Stepwise substitutions in a nanobody against a carrier domain-containing protein

The target, a carrier domain-containing protein: MTDRPHINDAVKRLVVRESRISVDPGTIDDLEPLNGDLLRVNSLGFLGMLVRLEDELDVMLPDDIFAGRAFTTVADLVDVVVDLVKEES

The starting nanobody, numbered sequentially along its chain: QVQLVESGGGLVRTGGSLRLSCAASGSVSGFSAFKWYRQAPGLQREWIATIVSGIGPDYASSVEGRFTGSRENEETVYLYLNNLEPEDTAVYYCEVTNVRSGVSYWGQGTQVTVSS

In silico complex, binder last:
Amino acid sequence: MTDRPHINDAVKRLVVRESRISVDPGTIDDLEPLNGDLLRVNSLGFLGMLVRLEDELDVMLPDDIFAGRAFTTVADLVDVVVDLVKEES
Amino acid sequence: QVQLVESGGGLVRTGGSLRLSCAASGSVSGFSAFKWYRQAPGLQREWIATIVSGIGPDYASSVEGRFTGSRENEETVYLYLNNLEPEDTAVYYCEVTNVRSGVSYWGQGTQVTVSS
């Protein structure tokens, strides 16, 4: 079942991987900035991470997820993905 | 089958500003990354900025604080060059890469010349 906890876990694992840090993903705060003092998800890494997230969750993220949006925190990304997964089901 | 055209280059005095644009002909995904590079005569090409949708741009340290990138829409990006110095003289190139397919396209470049 692809629900919010599963999506949250996947996003946290991917942002830790992208940031190349030695941190337990489960300790990442939902409001942690994607590119700040701890996480270092840069612009190209952000897109690459989204593609990996599509593969892991077996979903396709449409281009309109970017329309008028800025992704600042882990929760910003998780929220969008949760909504899209609900719409596809 | 995407063609990129850079424009907006020219001759400016030290301290001047220019706006470069990179426009794609044809369809460009929101999952595409635009990059700006520059190459001065006799030197290797230098990455200067990456612009994507959804999150802010990245810059090389050599231009951070002076250059600003923005995305007008899926097909067009700008690079604002401020406080230009003679060492910024170069041909500026745009590249777009679709992150899903790995396919890249390059423009032919636009000349920026900064006089003292």
């Amino acid at each position: 079942m692809t629900d919010r906890p599963h999506i949250n876990d996947a996003v946290k694992r991917l942002v830790v991987r992208e940031s190349r840090i030695s941190v337990d993903p489960g300790t990442i705060d939902d409001l942690e900035p994607l590119n700040g003092d701890l996480l270092r998800v840069n612009s190209l890494g952000f897109l690459g991470m989204l593609v990996r997230l599509e593969d892991e969750l077996d979903v396709m993220l449409p281009d309109d997820i970017f329309a008028g949006r800025a992704f600042t925190t882990v929760a910003d990304l998780v929220d969008v993905v949760v909504d899209l997964v609900k719409e596809e089901s | 089958q995407v063609q990129l055209v850079e424009s907006g280059g020219g001759l400016v005095r030290t301290g001047g500003s220019l706006r470069l644009s990179c426009a794609a002909s044809g369809s460009v995904s929101g999952f595409s990354a635009f990059k700006w590079y520059r190459q001065a005569p006799g030197l290797q090409r230098e990455w200067i900025a990456t612009i994507v949708s959804g999150i802010g741009p990245d810059y090389a340290s050599s231009v951070e604080g002076r250059f600003t990138g923005s995305r007008e829409n899926e097909e067009t990006v700008y690079l604002y060059l401020n406080n230009l110095e003679p060492e910024d003289t170069a041909v500026y190139y745009c590249e777009v890469t679709n992150v899903r397919s790995g396919v890249s396209y390059w423009g032919q470049g636009t000349q920026v010349t900064v006089s003292s």

All structures and binding effects here, however plausible, were computed rather than measured.

Step 1. The binder received alanine in place of Gly54, a CDR2 residue whose backbone hydrogen-bonded to that of target Phe71. When this substitution went in, predicted affinity fell. Ala54 kept the bond and added packing against the target's Phe46, Phe66 and Phe71, so the contacts did not explain the loss. The starting design remained the running best.

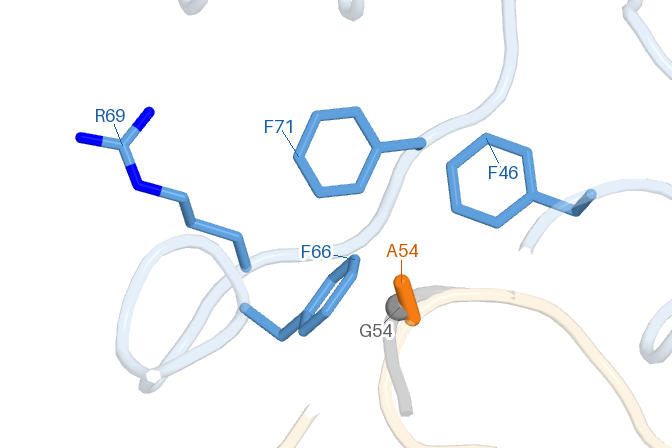
Alanine (orange) in place of Gly54 (gray), with target residues Phe46, Phe66, Arg69 and Phe71 (blue). These views use one predicted model apiece and draw its polar contacts as dashes; the text counts only contacts that most of the models share.

Step 2. Isoleucine went in place of Thr50, in CDR2, which only grazed target Ser43 and Leu44. In this variant, the binder's modelled hold was weaker. Ile50 packed against Leu44, and the backbone of binder Gly56 gained a hydrogen bond to Ser43. These apparent gains left the decline unexplained, and threonine stayed.

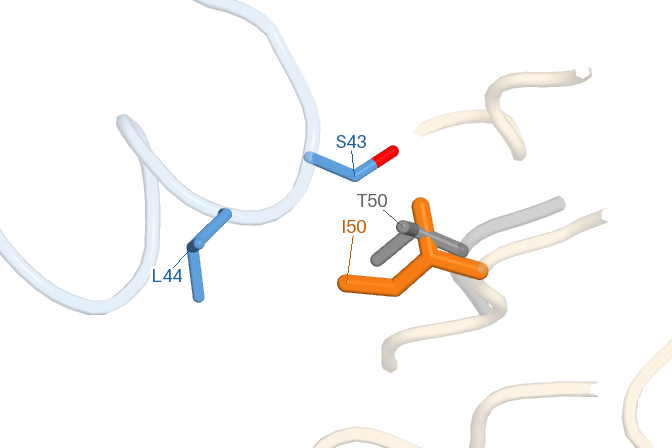
Isoleucine in place of Thr50, with target Ser43 and Leu44.

Step 3. Three substitutions came together: asparagine in place of Ser32, tryptophan in place of Ser53 and leucine in place of Arg100. In CDR1, Ser32 had brushed target Leu47, while Ser53 in CDR2 rested on target Phe66. Arg100, in CDR3, had formed a salt bridge with target Glu54 and a hydrogen bond to the backbone of target Leu61. Next to the running best, the variant was predicted to bind far worse, and it was dropped. No reliable complex emerged. Leucine cannot supply arginine's polar bonds, and tryptophan may have been too bulky, but the causes could not be separated.

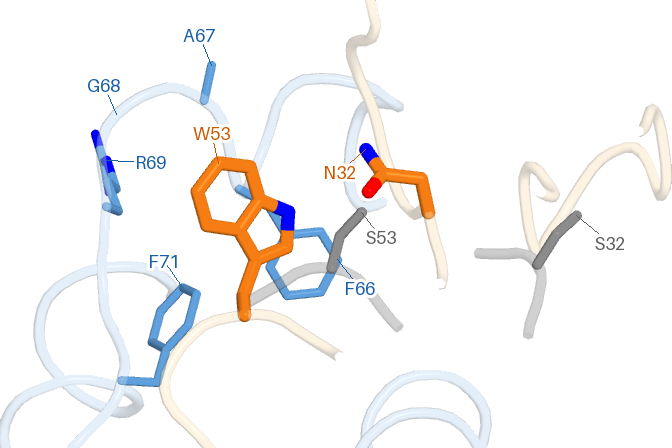
Tryptophan in place of Ser53 and asparagine in place of Ser32, with target Phe66, Ala67, Gly68, Arg69 and Phe71.

Step 4. The binder took tyrosine in place of Ile55, a CDR2 residue lying against target Ser43 and Phe46. With this substitution, predicted binding improved. Tyr55 kept those neighbours, reached the target's Leu34, Val41, Asn42 and Phe71, and hydrogen-bonded to the Val41 backbone. Its ring probably filled a largely hydrophobic site more completely, while its hydroxyl offered a polar anchor that isoleucine lacks. This variant became the running best.

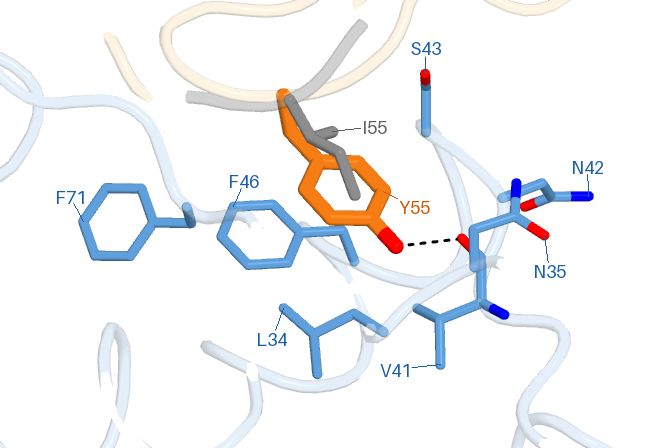
Tyrosine in place of Ile55, with target Leu34, Asn35, Val41, Asn42, Ser43, Phe46 and Phe71.

Step 5. Asparagine was tried in place of Tyr55, which spanned the target surface from Leu34 and Val41 to Phe46 and Phe71. Once it was in the binder, computed affinity fell sharply. Asn55 packed only against Phe46, and the bond to Val41 was gone. A short polar side chain apparently could neither cover the site nor reach that backbone, so tyrosine was retained.

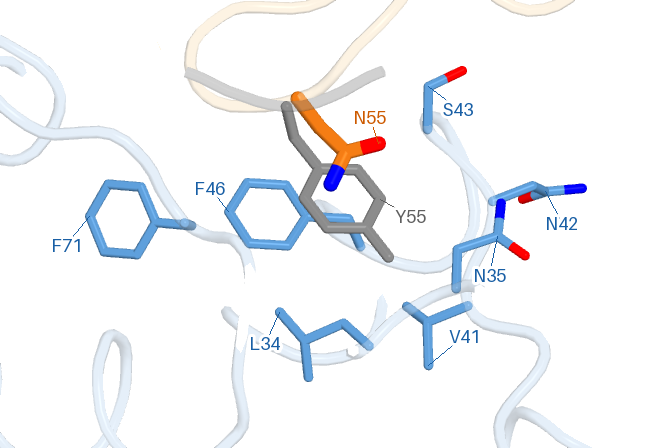
Asparagine in place of Tyr55, with target Leu34, Asn35, Val41, Asn42, Ser43, Phe46 and Phe71.

Step 6. Threonine went in place of Ser32, which lay at the fringe of target Leu47. In this variant, the predicted hold was essentially unchanged. Thr32 touched Leu47 just as lightly, suggesting that the extra methyl group had little to do. Elsewhere, binder Ser29 lost a hydrogen bond to target Asp63, binder Phe31 slipped off Asp63 and target Ile65, and binder Glu74 approached the like-charged Asp63, all without evident net cost. Serine stayed.

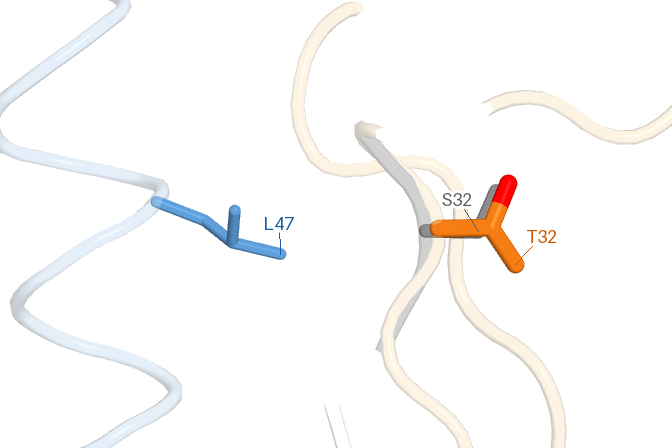
Threonine in place of Ser32, with target Leu47.

Step 7. Asparagine in place of Tyr55 was paired with phenylalanine in place of Val99. The tyrosine had supplied broad packing and the bond to target Val41, and the valine, in CDR3, had leaned on target Leu47. Compared with the running best, the pair was modelled as binding far worse and was discarded. Its position on the target was uncertain. Since Asn55 had been very damaging alone, it could account for the result, leaving the effect of Phe99 unknown.

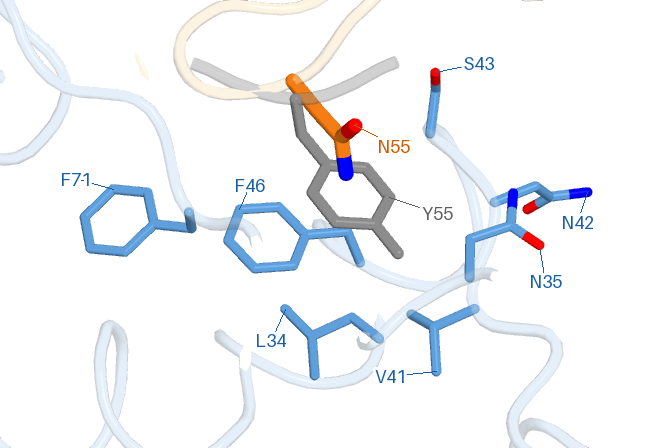
Asparagine in place of Tyr55, with target Leu34, Asn35, Val41, Asn42, Ser43, Phe46 and Phe71.

Step 8. Alanine was again put in place of Gly54, the backbone partner of target Phe71, now with tyrosine at binder position 55. As for predicted binding, it improved, and the variant became the running best. Ala54 packed against target Phe66 and Phe71, although the backbone bond was not seen in this model. Around target Asp63, binder Gly30 gained a backbone hydrogen bond, Glu74 drew close, Arg100 lost a salt bridge, and Phe31 let go of both Asp63 and Ile65. Only Tyr55 distinguished this sequence from that of step 1. It may have seated the loop so that the methyl group fitted better, a reminder that a substitution's value can depend on its neighbours.

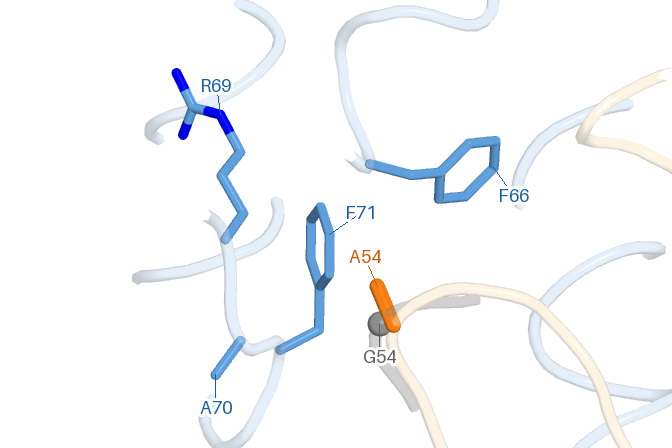
Alanine in place of Gly54, with target Phe66, Arg69, Ala70 and Phe71.

Step 9. CDR2 received asparagine in place of Ser53, which sat against target Phe66, and proline in place of Gly56, which skimmed target Ser43. When both went in, predicted affinity rose, and both were carried forward. Asn53 still packed on Phe66, Pro56 lightly touched Ser43 and target Phe71, and binder Phe31 regained target Asp63. These small shifts explained little. Proline may have stiffened the loop in a useful shape, but neither substitution was tested alone.

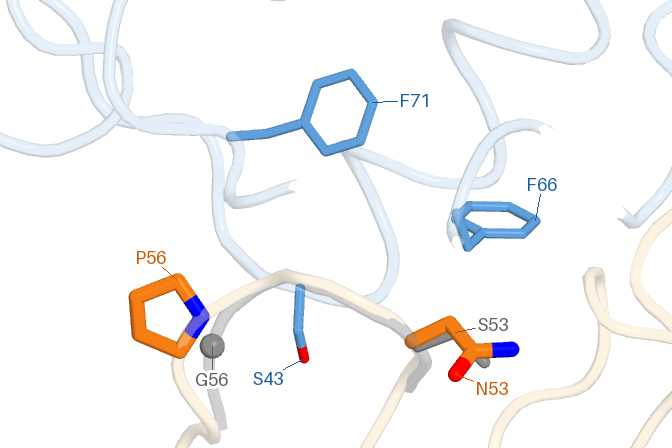
Asparagine in place of Ser53 and proline in place of Gly56, with target Ser43, Phe66 and Phe71.

Step 10. This step combined valine in place of Ala33, isoleucine in place of Thr97 and phenylalanine in place of Val99. Ala33, in CDR1, had grazed target Leu44 and Leu47. In CDR3, Thr97 had no lasting target contact, and Val99 packed on Leu47. In the triple variant, the modelled hold was stronger, making it the running best. Val33 settled against Leu44, Phe99 spread over the target's Leu44, Leu47, Gly48 and Val51, and Ile97 still made no consistent contact. Fuller coverage of this hydrophobic helix face was the likely reason, though the credit belonged to the set.

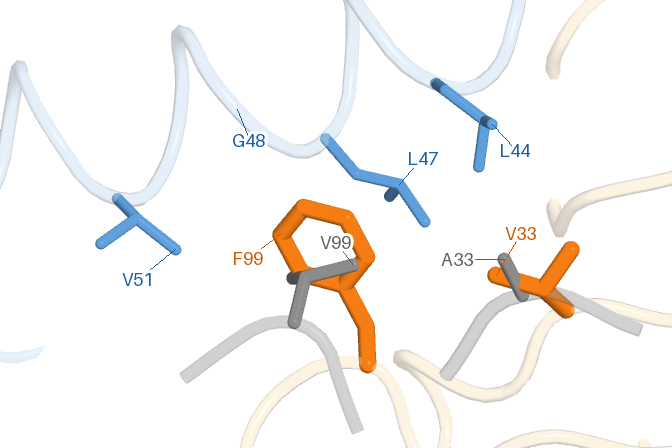
Phenylalanine in place of Val99 and valine in place of Ala33, with target Leu44, Leu47, Gly48 and Val51.

Step 11. The binder took serine in place of Phe31, serine in place of Val33 and glycine in place of Tyr55. On the target, Phe31 of CDR1 had covered Leu50, Asp63 and Phe66, Val33 had met Leu44, and Tyr55 had filled the site around Val41 and Phe46. Beside the running best, this variant was predicted to bind far worse and was set aside. It found no dependable binding position, probably because so much nonpolar packing surface was removed at once.

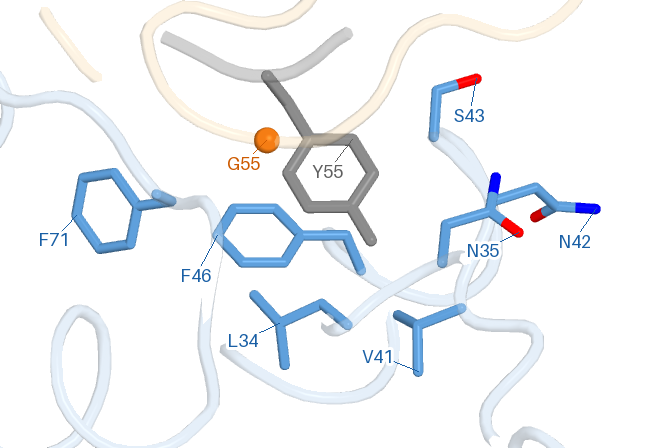
Glycine in place of Tyr55, with target Leu34, Asn35, Val41, Asn42, Ser43, Phe46 and Phe71.

Step 12. Leucine in place of Val52 came with isoleucine in place of Arg100. The CDR2 valine had nestled against target Ser43, Phe46 and Leu47, and the arginine had bonded to target Glu54 and Leu61. With this pair, computed binding suffered badly, and neither was kept. The complex could not be modelled with confidence. As in step 3, losing arginine's charge and hydrogen bonding was a plausible cause, but the larger leucine might also have crowded the target helix.

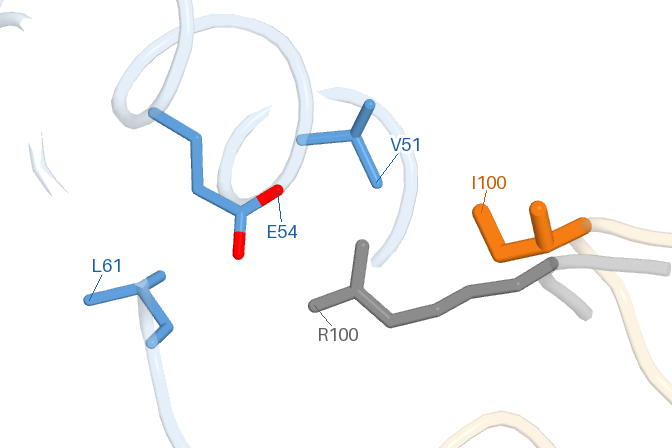
Isoleucine in place of Arg100, laid onto the earlier design's pose, with target Val51, Glu54 and Leu61.

Step 13. CDR2 took leucine in place of Asn53, proline in place of Ala54 and leucine in place of Tyr55. Asn53 and Ala54 had both rested on target Phe66, Ala54 also packed and shared a backbone bond with target Phe71, and Tyr55 was anchored to target Val41. When all three went in, predicted affinity dropped steeply, so the running best stood. No convincing arrangement was found. Proline lacks a backbone NH and restricts loop shape, while leucine lacks tyrosine's reach and hydroxyl. Any of these differences may have contributed.

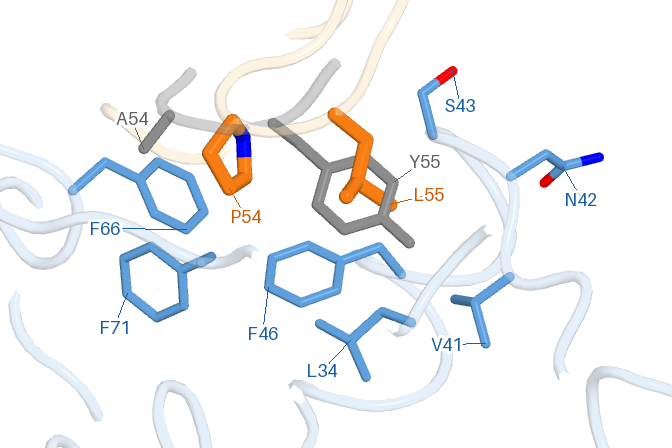
Leucine in place of Tyr55 and proline in place of Ala54, with target Leu34, Val41, Asn42, Ser43, Phe46, Phe66 and Phe71.

Step 14. Isoleucine went in place of Ser29, a CDR1 residue hydrogen-bonded to target Asp63. In this variant, the expected hold was weaker, and serine was kept. Ile29 only brushed Asp63, binder Phe31 stopped packing there, and binder Arg100 lost its bond to target Leu61. Because the serine's bond had vanished harmlessly in step 6, the likelier cause was a bulky nonpolar group unsettling this charged edge more widely.

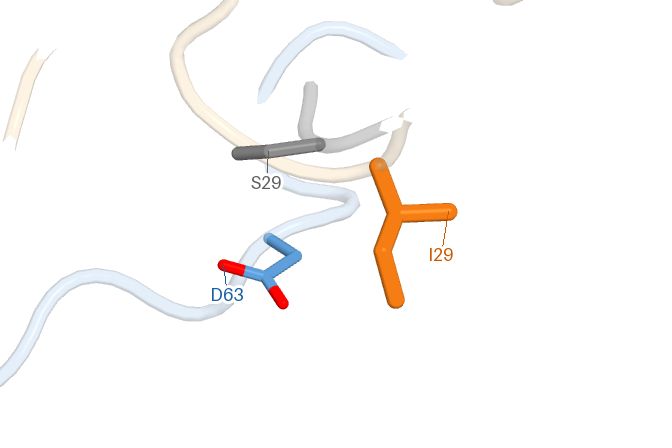
Isoleucine in place of Ser29, with target Asp63.

Step 15. Threonine was put in place of Ala54, which packed against target Phe66 and Phe71 and bonded to the Phe71 backbone. Relative to the running best, the variant was predicted to bind far worse, and alanine stayed. Thr54 exchanged those contacts for a hydrogen bond to the backbone of target Arg69. Binder Phe31 gained target Leu47, while binder Phe99 lost target Leu44. The branched, polar side chain probably fitted poorly between the aromatic rings and shifted the binder.

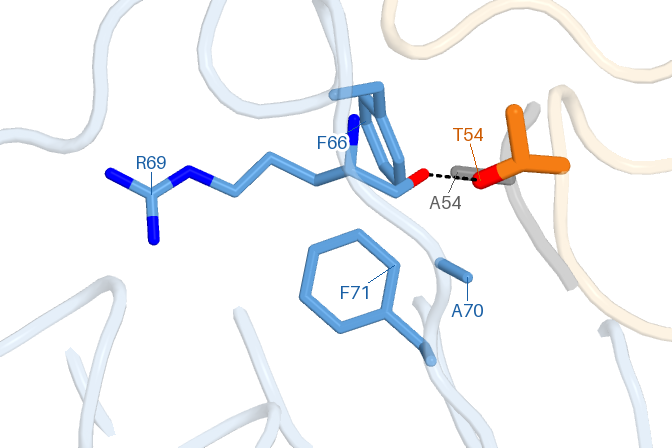
Threonine in place of Ala54, with target Phe66, Arg69, Ala70 and Phe71.

Step 16. The binder received serine in place of Gly30, glutamate in place of Tyr55 and asparagine in place of Arg100. Gly30, in CDR1, had lightly touched target Asp63 and Phe66, Tyr55 had occupied the site by target Phe46, and Arg100 had paired with target Glu54. With these substitutions, predicted binding suffered greatly, and none was adopted. No trustworthy complex resulted. A charge in a largely nonpolar site and a lost salt bridge were both likely liabilities, though neither was isolated.

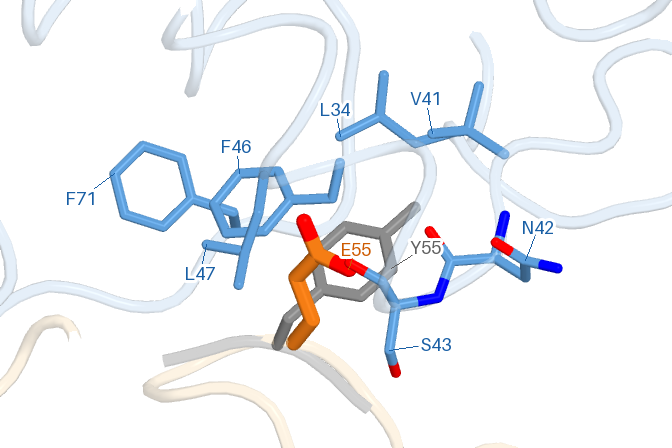
Glutamate in place of Tyr55, laid onto the earlier design's pose, with target Leu34, Val41, Asn42, Ser43, Phe46, Leu47 and Phe71.

The best design overall came from step 10 and carried the new residues Val33, Asn53, Ala54, Tyr55, Pro56, Ile97 and Phe99. It was predicted to bind far better than the starting nanobody, with a confidently modelled interface.

Its sequence: QVQLVESGGGLVRTGGSLRLSCAASGSVSGFSVFKWYRQAPGLQREWIATIVNAYPPDYASSVEGRFTGSRENEETVYLYLNNLEPEDTAVYYCEVINFRSGVSYWGQGTQVTVSS

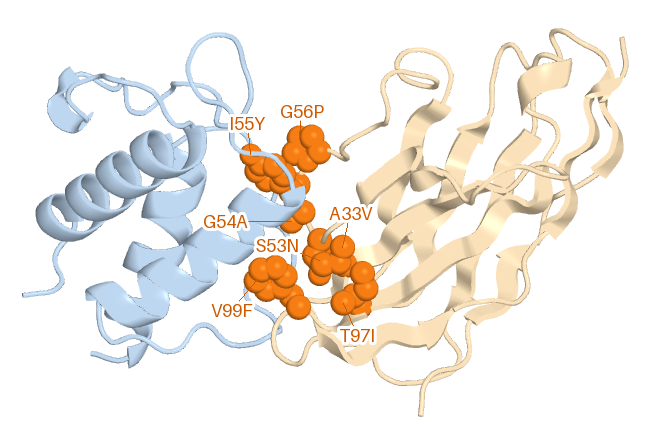
The final complex, with the target pale blue, the binder pale orange and the side chains that differ from the start as orange spheres.

Against this target, the predictions favored broad hydrophobic coverage held by polar anchors. The clearest preference was for tyrosine at binder position 55, packing among target Leu34, Phe46 and Phe71 and bonding to the Val41 backbone. With that tyrosine present, binder position 54 was best served by a small nonpolar alanine against target Phe66 and Phe71. Asn53 and Pro56 were favored as a pair.

The target's helix face was covered by the binder's nonpolar Phe31, Val33, Val52 and Phe99, although none was varied alone. Around them, binder Ser29 bonded to target Asp63, binder Asp58 to target Ser43, and the positively charged binder Arg100 to target Glu54 and Leu61. Asp58 was never varied, and Arg100 was replaced only alongside other substitutions, always with a large predicted loss.

In the binder, the predictions argued against isoleucine at 29 or 50, threonine at 54, giving up the tyrosine at 55, and stripping away several packing side chains together. They favored matching size and polarity to each site, since added contacts alone did not guarantee better predicted binding.